The target was a two-component system response regulator from the Bacteroidota/Chlorobiota group, possibly a single domain of it: MKKKILVIDDELSIRMLLENFLSKSYEVLTRNDGMEGIRFLEEGNMPDLIVADIQMPNMDGYDFIKNIRASGFFRDIPLVMLSGIESSQEKVKCLKLGANDYMVKPFNPEELAIRIELLLARK

The starting design was a 67-residue minibinder: MDEEMERRRERFKQRLVRAVKAYRAGDKEALAELMNEEFYAELRELYGEDGNPLVVLMELLAEVAKQ

The site comprised a helical stretch of the target, from Leu12 to Lys24, and a second patch running from the loop at Pro106 into a helix at Pro109 and Glu110. Binder helix 4 initially spanned both, while helices 1 and 3 and the loop residue Met35 met the helical stretch. All structures and binding effects were computed, by evaluating modelled interfaces, and none was measured. At each step, mutations were made in the best design so far, termed the parent.

## Step 1: Position 37

When E37W was introduced in binder helix 3, the predicted verdict was impaired binding. Neither glutamate nor tryptophan held a persistent target contact, but the binder's Met35 lost its backbone hydrogen bond to target Asn20, and the binder's Tyr40 ceased to rest against that residue. The bulky ring may have disturbed its neighbours. The parent was retained.

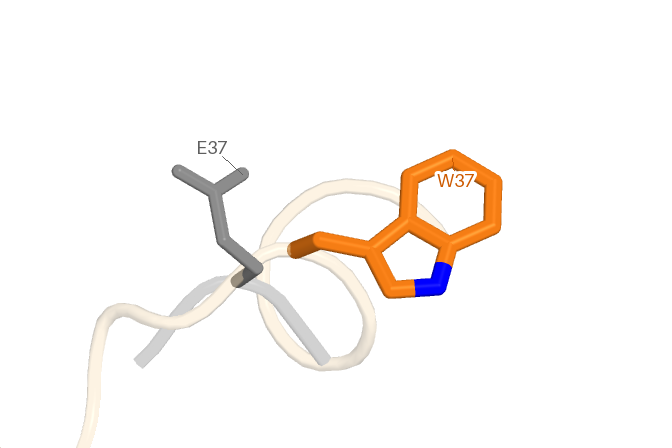
E37W, with the old binder laid onto the new pose, the old side chain gray and the new orange; target residues, blue in close-ups, are too distant to be drawn here. Only one of the repeated predictions is pictured each time, with dashes for its possible hydrogen bonds; some don't hold up in repeat predictions, and the text doesn't count them.

## Step 2: Positions 55 and 57

Relative to the parent, V55N and L57W in helix 4 greatly weakened the predicted association and were discarded. Val55 had lain against target Pro106 and Asn108, and Leu57 against target Leu17. The variant could not be placed reliably, so its contacts were unknown. Either added polarity or added bulk could have spoiled this nonpolar face.

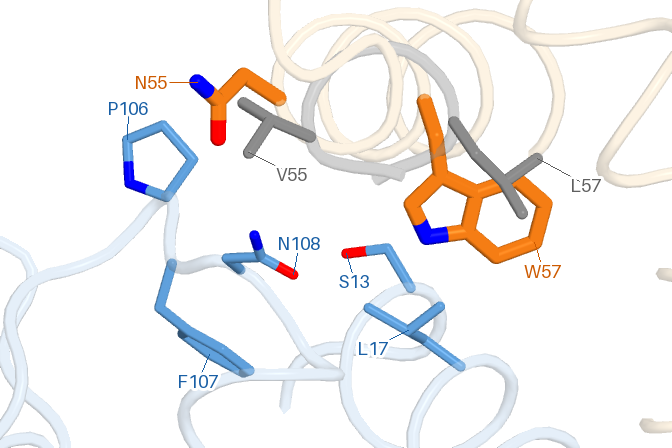
V55N and L57W with target Ser13, Leu17, Pro106, Phe107 and Asn108.

## Step 3: Position 40

Y40V in helix 3 left the design a weaker binder in the prediction and was not kept. Tyrosine had both leaned on target Asn20 and hydrogen-bonded to it. Valine, shorter and lacking a hydroxyl, did neither, and the binder's Met35 also lost its bond to Asn20. The cost probably lay in losing these interactions with nothing in exchange.

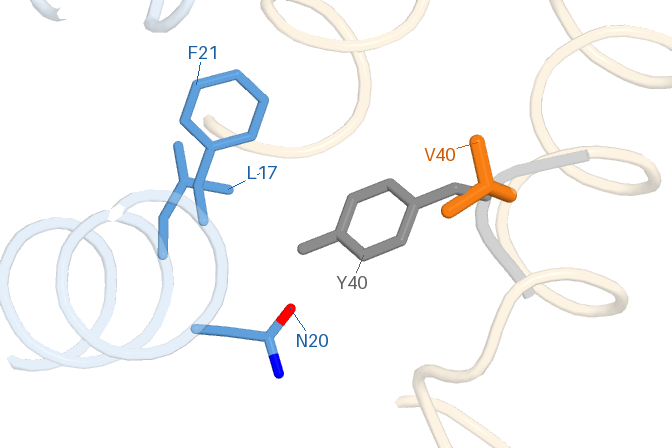
Y40V with target Leu17, Asn20 and Phe21.

## Step 4: Positions 28, 31 and 54

Where K28G and L31W in helix 2 were made with L54I in helix 4, predicted affinity fell steeply, and the parent stood. Gly28 gave up a glancing contact with target Glu19. Trp31 covered target Met16 and Asn20, which leucine had only grazed, and hydrogen-bonded to the Met16 backbone. Ile54 kept leucine's target partners, Phe21, Pro109 and Glu110. However, the binder's Met35 and Tyr40 both lost their bonds to Asn20. Tryptophan may have crowded them, although glycine and isoleucine could also have strained their helices.

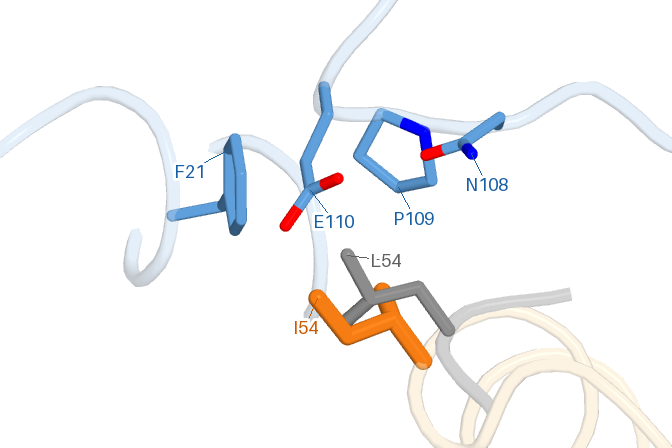
L54I with target Phe21, Asn108, Pro109 and Glu110.

## Step 5: Positions 55, 57 and 61

With V55F, L57E and L61I introduced in helix 4, the computed verdict was severe impairment, and all were dropped. No dependable pose emerged. Leu61 had previously contacted target Ser13, Met16 and Leu17. Placing a carboxylate at position 57, beside the target's nonpolar Leu17, was plausibly costly, but the altered shapes at 55 and 61 could have contributed.

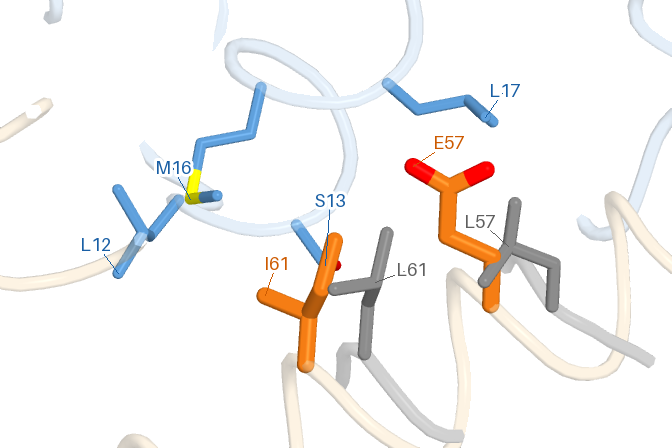
L61I and L57E with target Leu12, Ser13, Met16 and Leu17.

## Step 6: Positions 52, 57 and 58

Compared with the parent, N52D, L57M and M58R weakened the modelled association and were not adopted. Met58 had nestled among target Ile14, Leu17, Pro106, Phe107 and Pro109. Arginine instead formed a salt bridge with target Glu11, and the pose shifted. Met57 reached target Met16 as well as Leu17, while the loop residue Asp52 only brushed the target. The binder's Tyr23 gained hydrogen bonds, but its Leu54 lost target Phe21 and Pro109. The new polar contacts apparently failed to repay the lost hydrophobic burial.

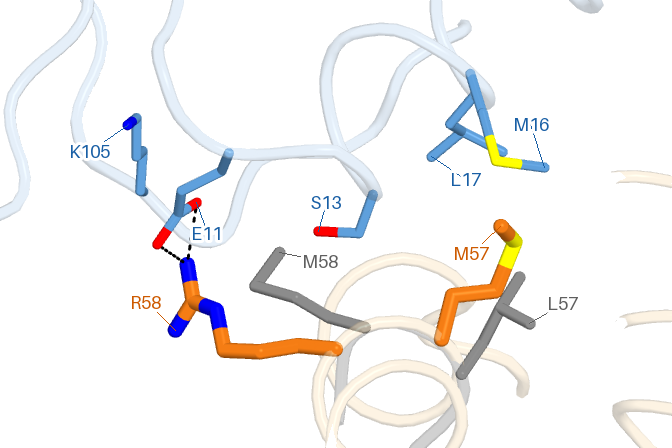
M58R and L57M, with the old binder laid onto the new pose, beside target Glu11, Ser13, Met16, Leu17 and Lys105.

## Step 7: Position 65

A65L, near the end of helix 4, made for a weaker predicted binder and was set aside. Leucine settled against target Leu12, which alanine had scarcely reached, but the binder's Tyr23 lost contact with target Arg15. The longer side chain may have nudged the interface, though the contacts did not clearly explain the result.

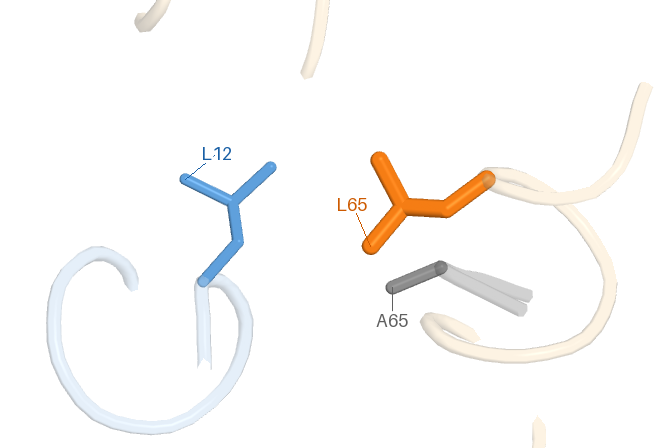
A65L with target Leu12.

## Step 8: Positions 35 and 40

Where M35D and Y40K were made, predicted affinity was roughly preserved, and the parent was kept. Asp35 retained a hydrogen bond to target Asn20 and added a salt bridge with target Lys24, whereas Lys40 lost tyrosine's contacts. The binder's Lys28 paired with target Glu19. Around target Met16, binder Leu31 moved in while Val20 and Leu61 withdrew. The gains seemed to offset the losses, so Tyr40 appeared dispensable given compensation.

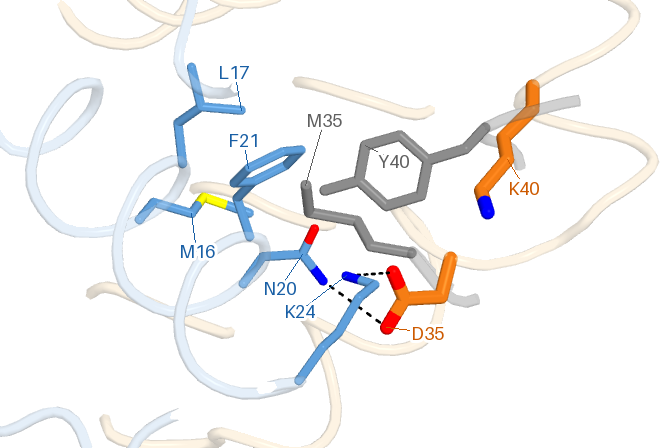
M35D and Y40K with target Met16, Leu17, Asn20, Phe21 and Lys24.

## Step 9: Positions 5 and 65

When M5K and A65V were introduced, the predicted verdict was improved binding, and this variant became the parent. Position 5, in helix 1, had no lasting target contact in either form. Val65 fitted against target Leu12 and Ser13, while binder Leu61 released Ser13. The binder's Lys28 also gained a salt bridge with target Glu19, and its Leu31 engaged target Met16. Compact valine probably suited this spot better than alanine or leucine, although a contribution from M5K could not be excluded.

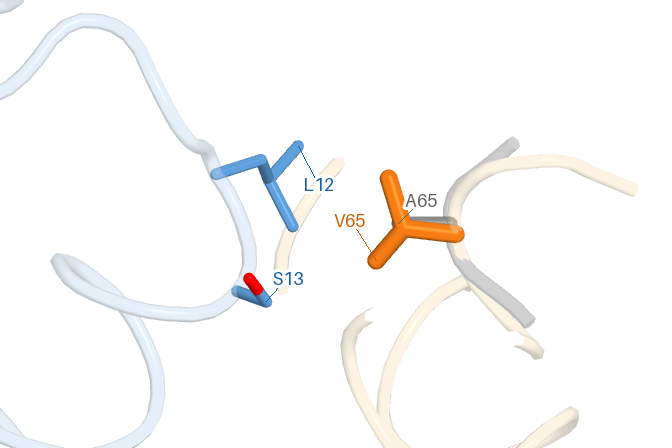
A65V with target Leu12 and Ser13.

## Step 10: Positions 35 and 54

Relative to the parent, M35I and L54F sharply weakened the computed association and were rejected. Ile35 kept methionine's interactions with target Asn20, but Phe54 held only target Pro109, losing Phe21 and Glu110. Binder Val55, Leu57 and Met58 also shed contacts, despite a new salt bridge from binder Arg44 to target Glu110. The rigid ring may have wedged helix 4 away from the surface.

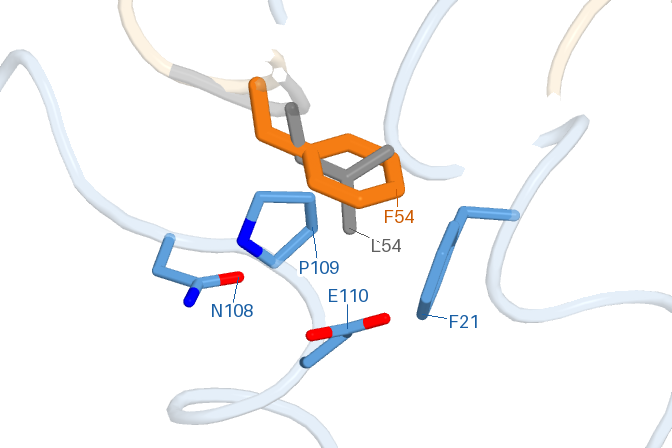
L54F with target Phe21, Asn108, Pro109 and Glu110.

## Step 11: Positions 2, 52 and 59

D2S, N52D and E59L yielded a stronger predicted binder, which became the parent. Position 2 stayed off the interface. Asp52 hydrogen-bonded to target Asn108, which asparagine had merely skimmed, and Leu59 gave target Pro106 a nonpolar partner in place of a marginal glutamate. Binder Leu54 and Val55 also gained contacts with this loop. A closer fit here apparently outweighed losses elsewhere, including the binder's Met35 bond to target Asn20 and a salt bridge that the parent's Glu37 had made with target Lys24. No mutation could be credited alone.

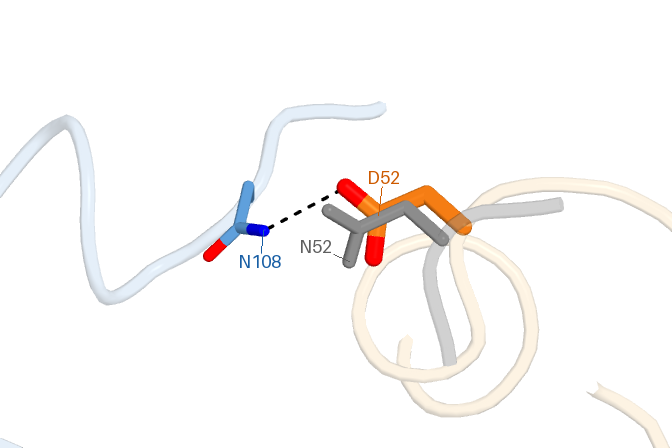
N52D with target Asn108.

## Step 12: Position 31

Where L31F was made in helix 2, predicted affinity climbed, and the mutation was carried forward. Leucine had only grazed target Met16, whereas phenylalanine lay against both Met16 and Asn20. The binder's Met35 and Glu37 recovered their bonds to target Asn20 and Lys24, though its Leu54 lost target Glu110. The flat ring seemed to fill the gap without the crowding suspected for tryptophan.

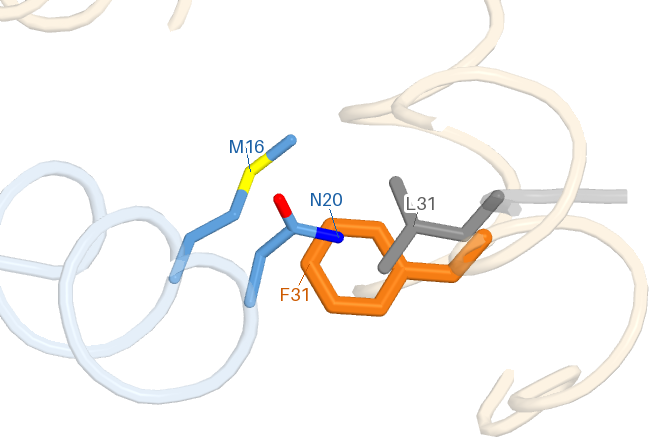
L31F with target Met16 and Asn20.

## Step 13: Positions 52 and 57

Once D52E and L57Y were introduced, the modelled verdict was much poorer binding, and the parent remained. Glutamate kept aspartate's charge but lost its hold on target Asn108, as did binder Leu54, suggesting that side-chain length mattered. Tyr57 still met target Leu17, although its larger, polar ring may have fitted poorly.

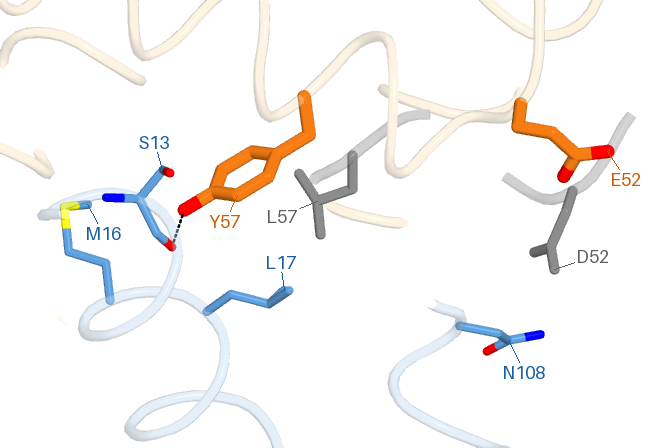
L57Y and D52E with target Ser13, Met16, Leu17 and Asn108.

## Step 14: Positions 31 and 65

Against the parent, F31I and V65E greatly weakened the predicted association and were not retained. Ile31 lost target Met16 and hardly reached Asn20, and the polar links from binder Lys28, Met35 and Glu37 disappeared. Glu65 stayed against target Leu12 and hydrogen-bonded to Ser13 and to the backbone of both. These bonds may not have repaid the cost of desolvating a charge and removing the ring at 31.

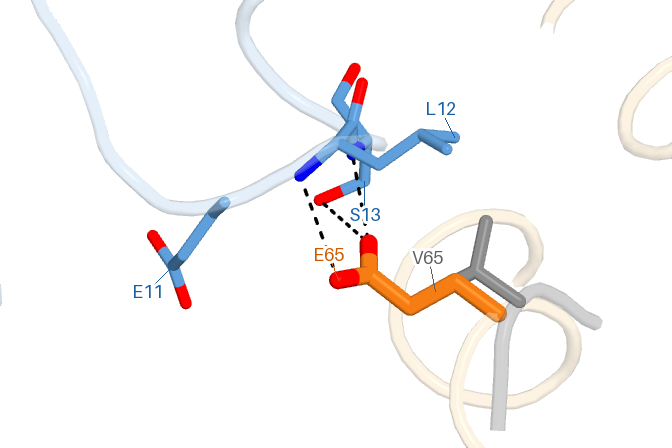
V65E with target Glu11, Leu12 and Ser13.

## Step 15: Positions 19, 32 and 54

A19Q, A32R and L54A left the design a far weaker binder by prediction and were discarded. Binder Gln19, in helix 1, remained peripheral to target Met16, and Arg32, in helix 2, lost alanine's faint contact with target Asn20. Ala54 retained target Pro109 but lost Phe21 and Asn108, probably leaving a cavity. The binder's Tyr40 also released Phe21, and its Met35 and Glu37 lost their polar links.

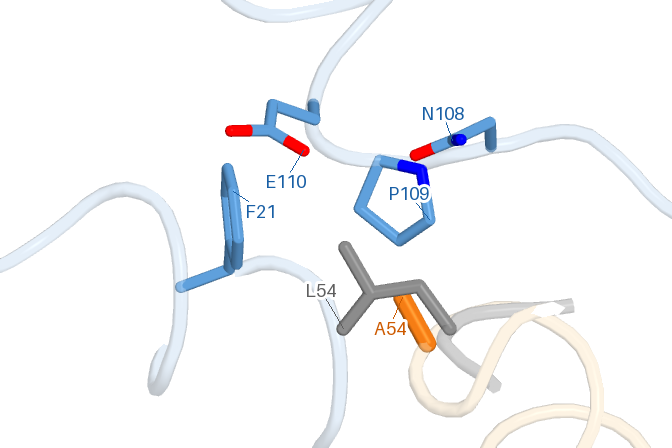
L54A with target Phe21, Asn108, Pro109 and Glu110.

## Step 16: Positions 23, 59 and 62

Where Y23M, L59N and A62S were made, computed affinity dropped sharply, and the parent was retained. Tyr23, in helix 1, had spanned target Leu12, Met16 and Glu19 and hydrogen-bonded to Glu19; methionine kept only Met16. Asn59 still met target Pro106, and Ser62 remained at the fringe of target Ser13. Losing the ring and hydroxyl was the likeliest cause, though added polarity on helix 4 may have contributed.

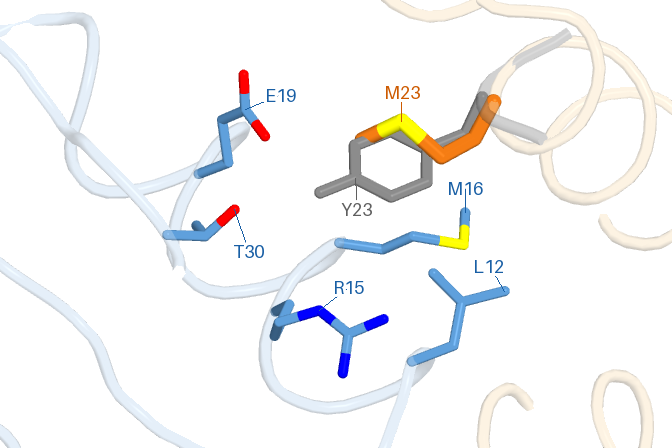
Y23M with target Leu12, Arg15, Met16, Glu19 and Thr30.

## The resulting design

The best design came from step 12 and carried D2S, M5K, L31F, N52D, E59L and A65V: MSEEKERRRERFKQRLVRAVKAYRAGDKEAFAELMNEEFYAELRELYGEDGDPLVVLMLLLAEVVKQ

It was predicted to bind far better than the starting design, with a confidently modelled interface.

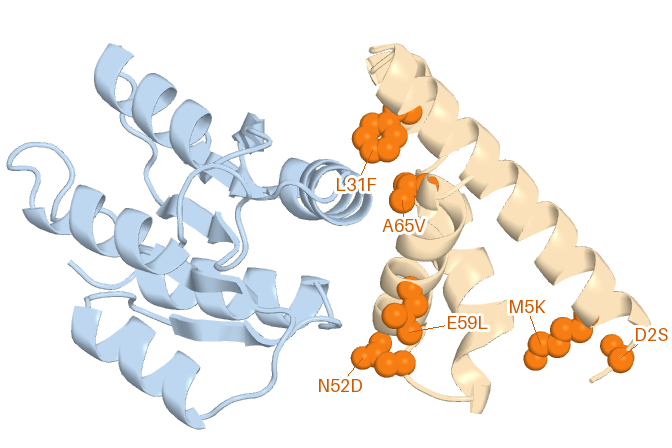
The final complex, with the target pale blue, the binder pale orange and side chains differing from the start as orange spheres.

The predictions favoured a nonpolar face on binder helix 4, with Leu54 against target Phe21 and Pro109, Val55 and Leu59 against Pro106, Leu57 and Leu61 against Leu17, and Met58 between Ile14, Leu17 and Phe107. Every variant that altered 54, 55, 57, 58 or 61 fared worse, although always with other mutations present. A compact valine was preferred at 65, beside target Leu12 and Ser13.

Around this core, the models favoured aromatic rings at binder positions 23 and 31, both meeting target Met16, and a short aspartate at 52 for target Asn108. Target Asn20 was served by the binder's Met35 backbone and Tyr40, while binder Lys28 and Glu37 complemented target Glu19 and Lys24. The predictions argued against charges or larger rings in the helix 4 core, against shrinking Leu54, and against trading close nonpolar fit there for additional hydrogen bonds or salt bridges.